Biochemist: The target is a B12-binding domain-containing protein from Methanosarcinaceae: MSKEEMLKELSDAVISCKKDAVIAAVEKARSEGIPPAEIIEKGLAAGMNEVGILFERGKLFLPHVMMAAGAMEAGVNLLEADLPKDSVSKKLGVIVNGTV

The starting binder is a nanobody, numbered sequentially rather than by an antibody scheme: QVQLVESGGGLVQSGDSLRLSCTASGRTSSIDILGWYRQAPGKRRELVADILDDGITNYADSVKGRFTISRDNTKDTVYLQMNSLKPEDTAVYYCNALILRGGEEYWGKGTQVTVSS

This is the structural model for those sequences.
Amino acid sequence: MSKEEMLKELSDAVISCKKDAVIAAVEKARSEGIPPAEIIEKGLAAGMNEVGILFERGKLFLPHVMMAAGAMEAGVNLLEADLPKDSVSKKLGVIVNGTV
Amino acid sequence: QVQLVESGGGLVQSGDSLRLSCTASGRTSSIDILGWYRQAPGKRRELVADILDDGITNYADSVKGRFTISRDNTKDTVYLQMNSLKPEDTAVYYCNALILRGGEEYWGKGTQVTVSS
Repeated sequence: MSKEEMLKELSDAVISCKKDAVIAAVEKARSEGIPPAEIIEKGLAAGMNEVGILFERGKLFLPHVMMAAGAMEAGVNLLEADLPKDSVSKKLGVIVNGTV
Repeated sequence: QVQLVESGGGLVQSGDSLRLSCTASGRTSSIDILGWYRQAPGKRRELVADILDDGITNYADSVKGRFTISRDNTKDTVYLQMNSLKPEDTAVYYCNALILRGGEEYWGKGTQVTVSS
């Protein structure tokens, strides 16, 4: 329940492109003992996946997608010291291909 | 939950301007993005412009420099100022409200814009 709320807060912050909210939600989730890999995969990346679906459906413009990716990156950077670099790079590899 | 009412459409000449308005009612505080789509006869509905709750705007390439979207949150109203109209802008223009979590959408009934050459 509380873990699910923190994961939702993470994903909502990414979806809404709220960089400072992502940072705050990551710090909160980490202090509550949620593993960094889970914060990334079930929180941040889940939000970015939703952004990607909306973009594919023509509901978002590319600048919105790029802002959401930047917000996610800020959160991942806070966790980087706790994870192997290849795990972090793998999560960032969901970046939308820019054909603008 | 959210209702959208458009106004401001009409018949105009090439080069003219129109201003569309859309007023939202209901659970308006949950709306992340207000925007305008259009659908010309025989074509698919396309995103024209949108505006986020913090005022960031985005435009389709075909309308950049001619159309301006704006939002008055005290009236829950979004506007589309359409300048230098062309016959290819002829379409039904729909107001759209998007709640980003889950992709919840609400649509107005649309307003016809017809641009004669």

Where is the site?

Structural biologist: It spans helical target residues, including Lys8, Asp12, Ile15, Glu50 and His64, and the loop from Gly58 to Phe61. Every structure and binding outcome here is computed, not measured. The starting nanobody has no reliable pose.

Biochemist: In the binder's CDR2, do aspartate 54 to arginine, isoleucine 56 to threonine and asparagine 58 to tyrosine undermine binding?

Structural biologist: Yes, in the prediction. Neither version docks convincingly, so contacts can't say why.

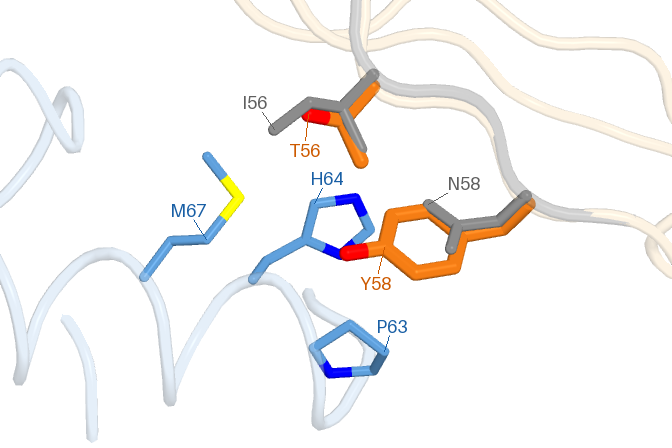
Asparagine 58 to tyrosine and isoleucine 56 to threonine, overlaid near target Pro63, His64 and Met67, with old side chains gray, new ones orange and target residues blue. The close-ups each come from a single predicted structure, whose polar contacts are dashed; only those that persist from model to model count as bonds in the text.

Biochemist: Would tyrosine 59 to lysine, also in CDR2, hurt?

Structural biologist: Yes, it's predicted to. It trades an aromatic ring for a charge, and the pose stays uncertain.

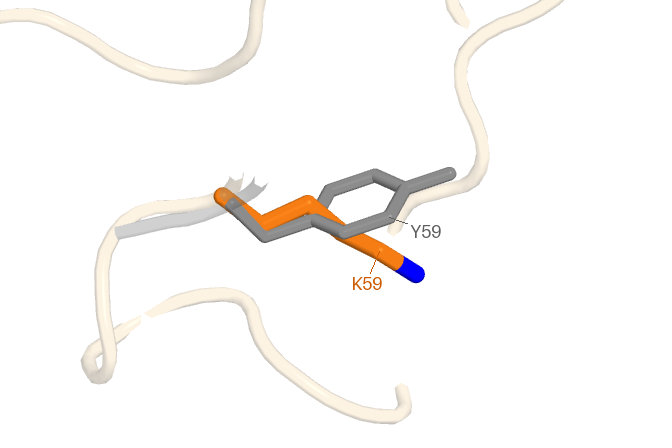
Tyrosine 59 to lysine, overlaid, with no target residue close enough to draw.

Biochemist: Would I regret ordering isoleucine 33 to phenylalanine in CDR1?

Structural biologist: Probably; predicted binding gets worse. There is no dependable pose in which to judge the larger side chain.

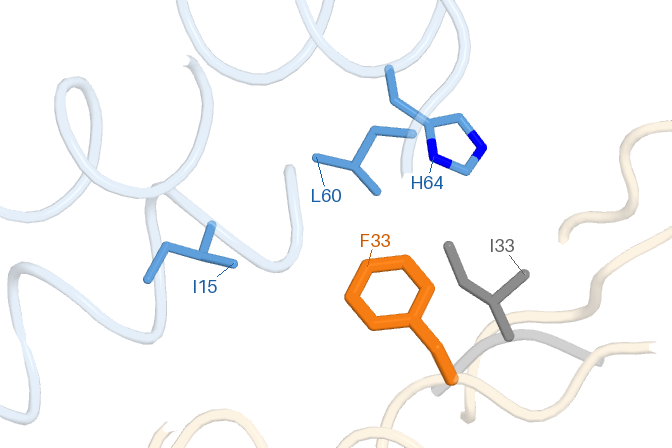
Isoleucine 33 to phenylalanine, with target Ile15, Leu60 and His64.

Biochemist: With aspartate 50 to glycine and isoleucine 56 to leucine in CDR2, plus glutamate 105 to glycine in CDR3, is the complex more or less stable?

Structural biologist: Less stable, as modelled. Two negative charges go, and the binder remains unsettled.

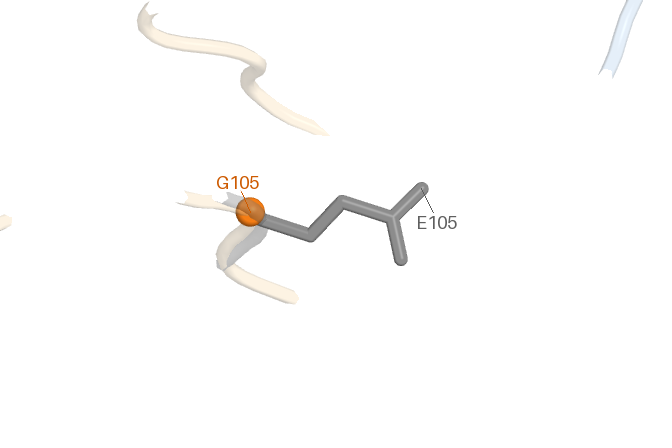
Glutamate 105 to glycine, overlaid, with no target residue close enough to draw.

Biochemist: Do leucine 52 to tryptophan in CDR2, with leucine 100 to proline and glycine 102 to serine in CDR3, undermine the incumbent?

Structural biologist: Yes, predicted binding falls. Proline restricts a backbone, but without a pose I can't blame any one swap.

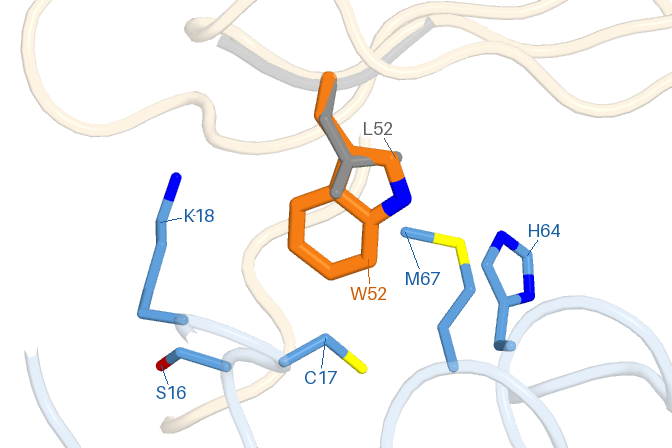
Leucine 52 to tryptophan, overlaid near target Lys18, His64 and Met67.

Biochemist: Would aspartate 54 to threonine hurt?

Structural biologist: Yes, it's expected to, with no trustworthy contacts to explain it. The starting sequence remains the incumbent.

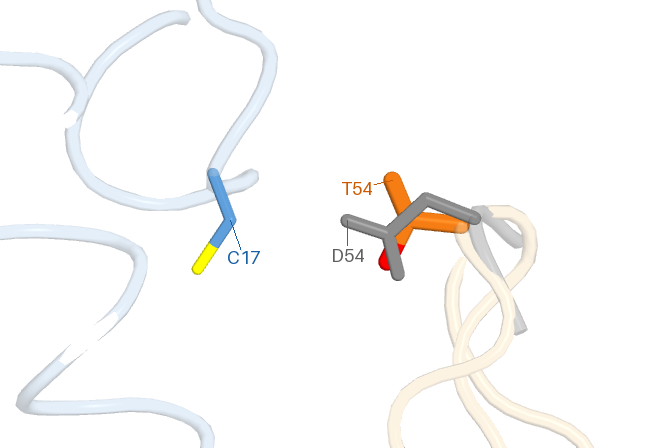
Aspartate 54 to threonine, overlaid near target Cys17.

Biochemist: Is aspartate 50 to asparagine something I'd regret?

Structural biologist: No, it improves predicted binding and becomes the incumbent. A credible pose appears, with Asn50 against target Phe61. A neutral amide is presumably easier than a charge to bury beside that ring.

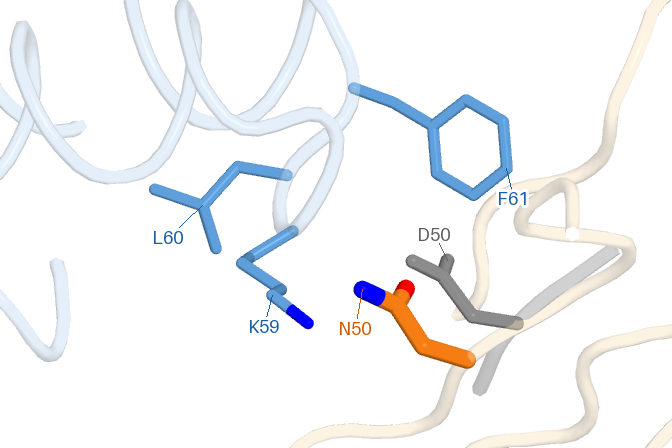
Aspartate 50 to asparagine, with target Lys59, Leu60 and Phe61.

Biochemist: More or less stable with asparagine 50 to leucine, aspartate 54 to glutamine and glutamate 105 to aspartate?

Structural biologist: Less stable in the model, and the pose becomes uncertain. The incumbent has Asn50 on target Phe61, and salt bridges from Asp54 to target Lys18 and Glu105 to target Lys59. Glutamine can't form a salt bridge, but the swaps aren't separable.

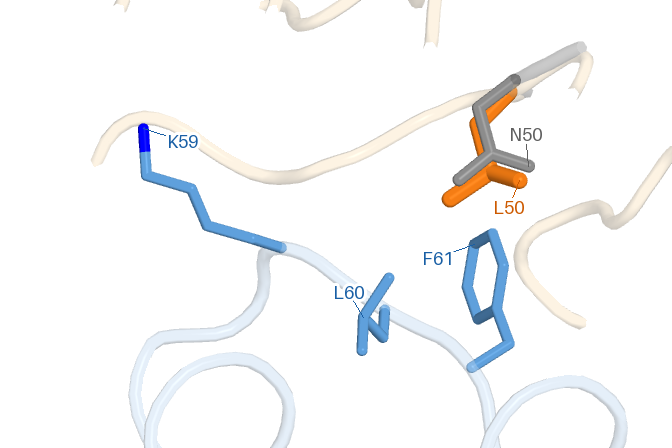
Asparagine 50 to leucine, with target Lys59, Leu60 and Phe61.

Biochemist: Do tyrosine 59 to serine and glutamate 105 to aspartate undermine what the incumbent does well?

Structural biologist: No, they build on it with a large predicted gain, and both carry forward. Ser59, like the tyrosine, only grazes target Phe61. The shorter Asp105 keeps the salt bridge to target Lys59 but stops packing against it, while binder Leu98 starts to. That may suit lysine's charged tip and greasy stem, though neither swap earns sole credit.

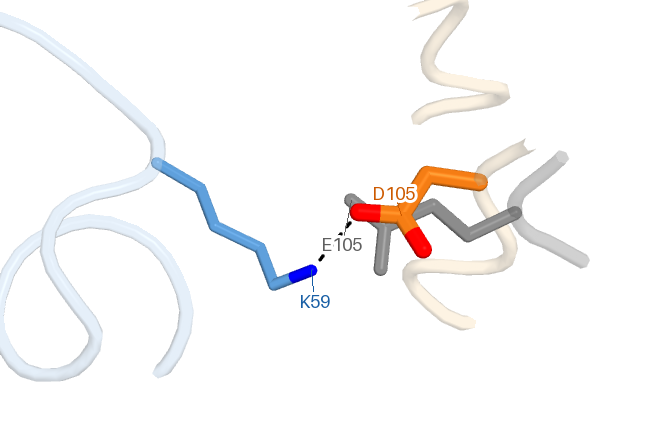
Glutamate 105 to aspartate, with target Lys59.

Biochemist: Would asparagine 50 to methionine with isoleucine 56 to methionine hurt?

Structural biologist: Yes, badly, by prediction. Met50 reaches target Leu60 and His64 as well as Phe61, and Met56 lies on target Met67 as isoleucine did. Those contacts don't explain the drop.

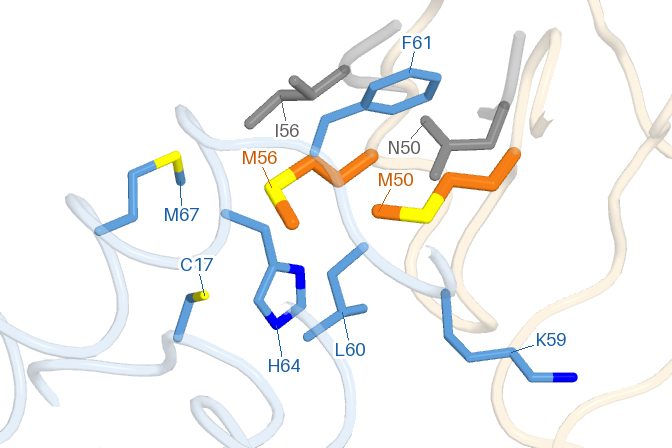
Asparagine 50 and isoleucine 56 to methionine, with target Leu60, Phe61, His64 and Met67.

Biochemist: Would I regret isoleucine 33 to alanine?

Structural biologist: Probably; predicted binding gets far worse. Ile33 brushes target Leu60 and His64, whereas alanine makes no lasting contact. Binder Gly102 gains a backbone hydrogen bond to target Glu50, but binder Leu47 comes off target Leu60, and Asn50 off target Phe61. The binder seems to shift.

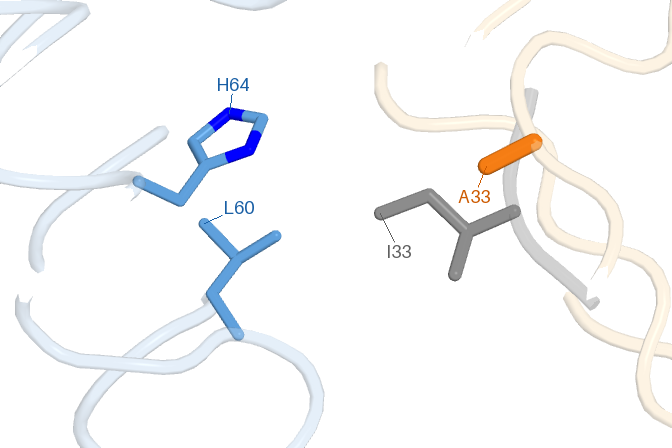
Isoleucine 33 to alanine, with target Leu60 and His64.

Biochemist: More or less stable with arginine 101 to glutamate in CDR3?

Structural biologist: Much less stable, as computed. Arg101 packs against target Lys8 and Asp12, forming a salt bridge with the aspartate despite the lysine's like charge. Glutamate pairs with Lys8 instead and loses Asp12, which suggests the Asp12 pairing matters more.

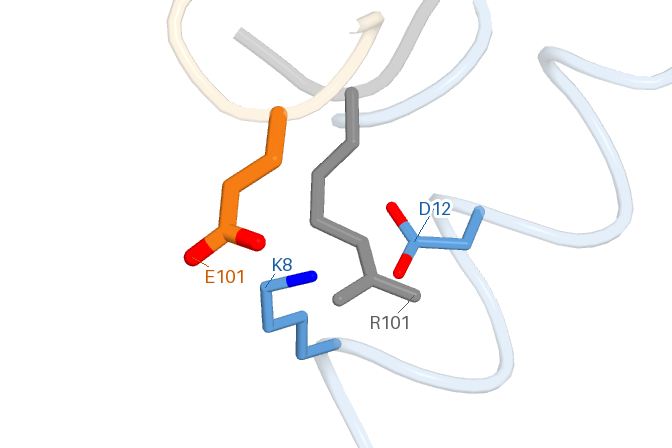
Arginine 101 to glutamate, with target Lys8 and Asp12.

Biochemist: Does asparagine 50 to methionine alone undermine the incumbent?

Structural biologist: Yes, the predicted loss is large. Met50 again adds target Leu60 and His64 to Phe61, while binder Leu52 gains target His64 and binder Ala60 gains target Phe61. More contact needn't mean a better fit.

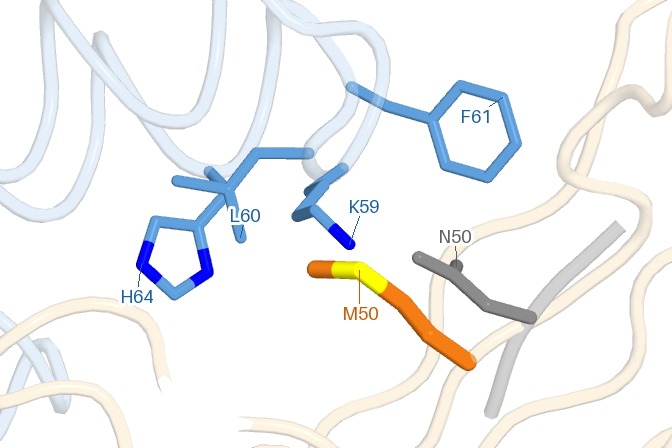
Asparagine 50 to methionine, with target Leu60, Phe61 and His64.

Biochemist: Would leucine 100 to valine hurt?

Structural biologist: Yes, it's predicted to. Leu100 touches target Ile15 and His64, while valine keeps only Ile15, apparently too short to span both.

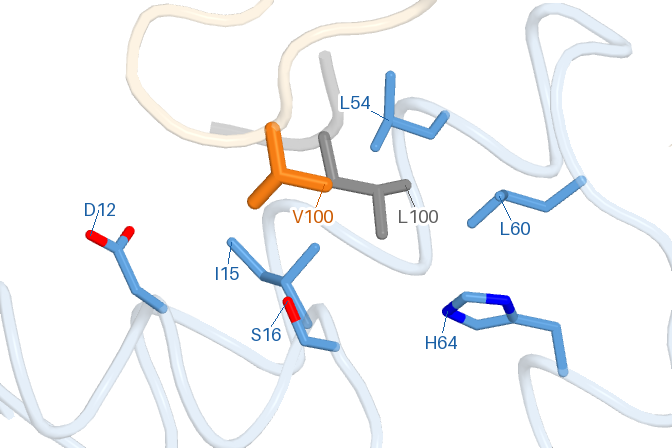
Leucine 100 to valine, with target Ile15, Leu54 and His64.

Biochemist: Would I regret combining isoleucine 33 to alanine, asparagine 50 to methionine and isoleucine 56 to methionine?

Structural biologist: Probably; predicted binding is far worse. The incumbent rests Asn50 on target Phe61 and Ile56 on target Met67, but this mutant has no reliable pose to compare.

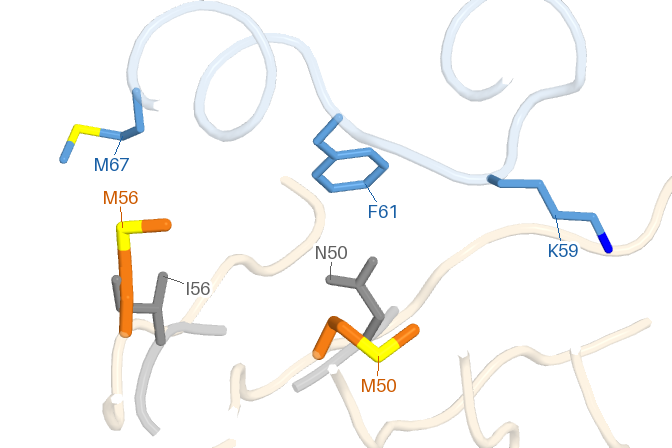
Asparagine 50 and isoleucine 56 to methionine, with target Lys59, Phe61 and Met67.

Biochemist: More or less stable with isoleucine 33 to alanine, neighbouring leucine 34 to valine and asparagine 50 to methionine?

Structural biologist: Far more stable in the model, making this the incumbent. Ala33 gives up isoleucine's light contacts, position 34 has no steady contact either way, and Met50 packs only on target Phe61. Binder Arg101 gains hydrogen bonds to target Ser11 and the Lys8 backbone, and binder Gly102's backbone bonds to target Glu50.

Ala33 and Met50 each lower predicted binding alone, so context matters. Perhaps the smaller CDR1 residues let methionine and CDR3 settle differently, but no mutant isolates Val34.

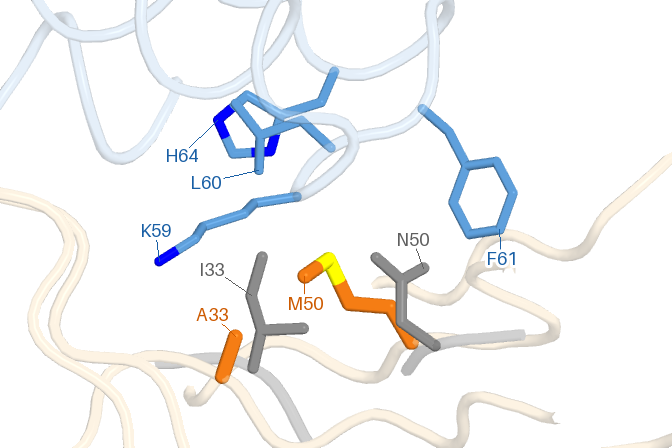
Asparagine 50 to methionine and isoleucine 33 to alanine, with target Leu60, Phe61 and His64.

Biochemist: Does aspartate 105 to methionine undermine that design?

Structural biologist: Yes, severely, in the prediction. Uncharged methionine can't keep the salt bridge to target Lys59, which may be why no clear pose remains.

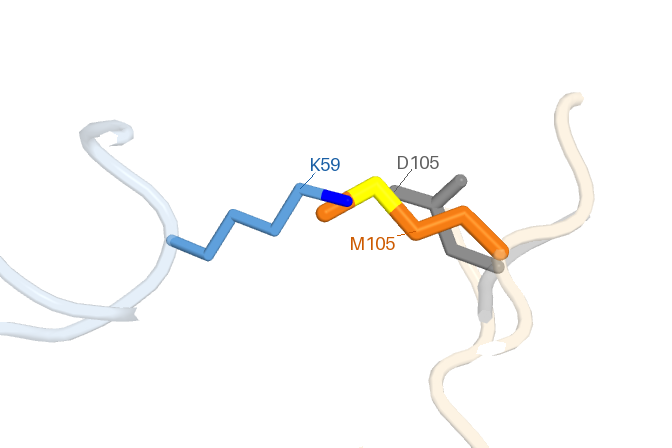
Aspartate 105 to methionine, laid onto the earlier pose beside target Lys59.

Biochemist: Would leucine 100 to serine hurt?

Structural biologist: Yes, it's expected to hurt greatly. Leu100 now packs against target Ile15, Leu54 and His64. Small, polar serine probably can't cover that largely greasy patch, and the pose turns unreliable.

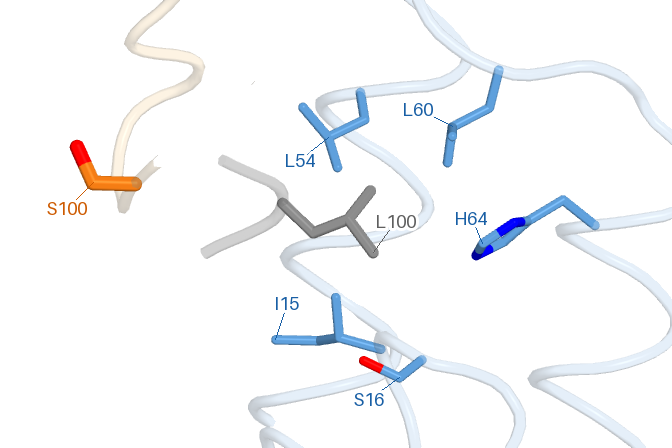
Leucine 100 to serine, laid onto the earlier pose beside target Ile15, Leu54 and His64.

Biochemist: Would I regret asparagine 58 to tryptophan with serine 59 to phenylalanine?

Structural biologist: Probably; predicted binding is far worse. Asn58 sits against target Phe61 and Pro63, and Ser59 skims Phe61. Two big rings might crowd that loop, but the mutant gives no firm pose to check.

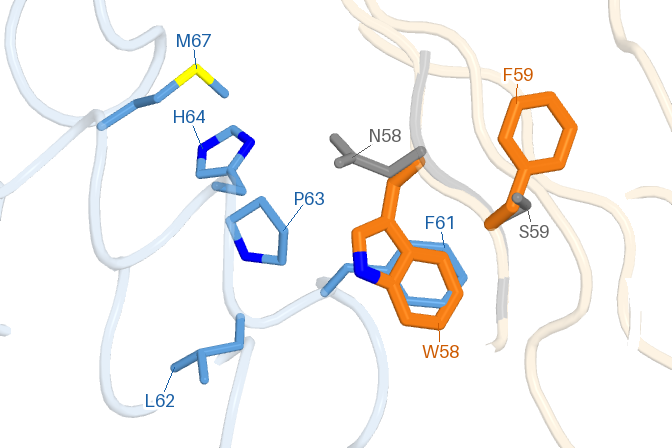
Asparagine 58 to tryptophan and serine 59 to phenylalanine, laid onto the earlier pose beside target Phe61 and Pro63.

Biochemist: Which design comes out best?

Structural biologist: The one carrying Ala33, Val34, Met50, Ser59 and Asp105, with a confident modelled interface and far better predicted binding than the start: QVQLVESGGGLVQSGDSLRLSCTASGRTSSIDAVGWYRQAPGKRRELVAMILDDGITNSADSVKGRFTISRDNTKDTVYLQMNSLKPEDTAVYYCNALILRGGEDYWGKGTQVTVSS

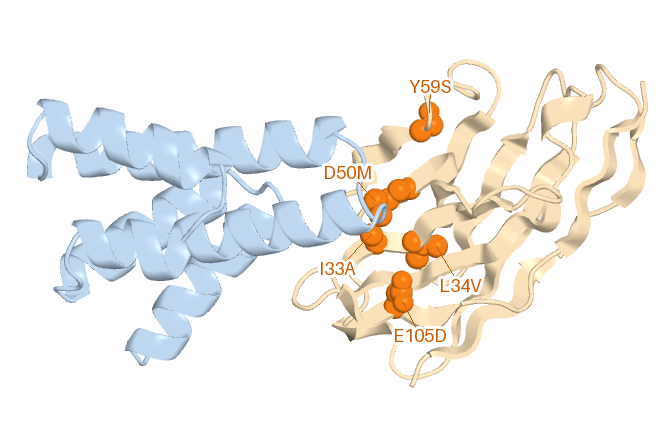
The final complex, with the target pale blue, the binder pale orange and side chains that differ from the start as orange spheres.

Biochemist: So what does this target want?

Structural biologist: The predictions favor hydrophobic packing flanked by charge pairs. In CDR3, that means leucine at 100 against target Ile15, Leu54 and His64, arginine at 101 for target Asp12 and Ser11, and an acid at 105 for target Lys59. The backbones of binder Gly102 and Gly103 hydrogen-bond to target Glu50 and Lys59, respectively.

Binder Leu47 in the framework, with Met50, Leu52, Asn58 and Leu98, covers the target's Lys59 to His64 stretch. Position 50 does best uncharged beside target Phe61, with methionine favored only alongside Ala33 and Val34.

The predictions argue against shrinking binder Leu100, reversing the charge at 101, removing it at 105, or putting large rings at both 58 and 59. Extra contacts alone are no reason to keep a swap.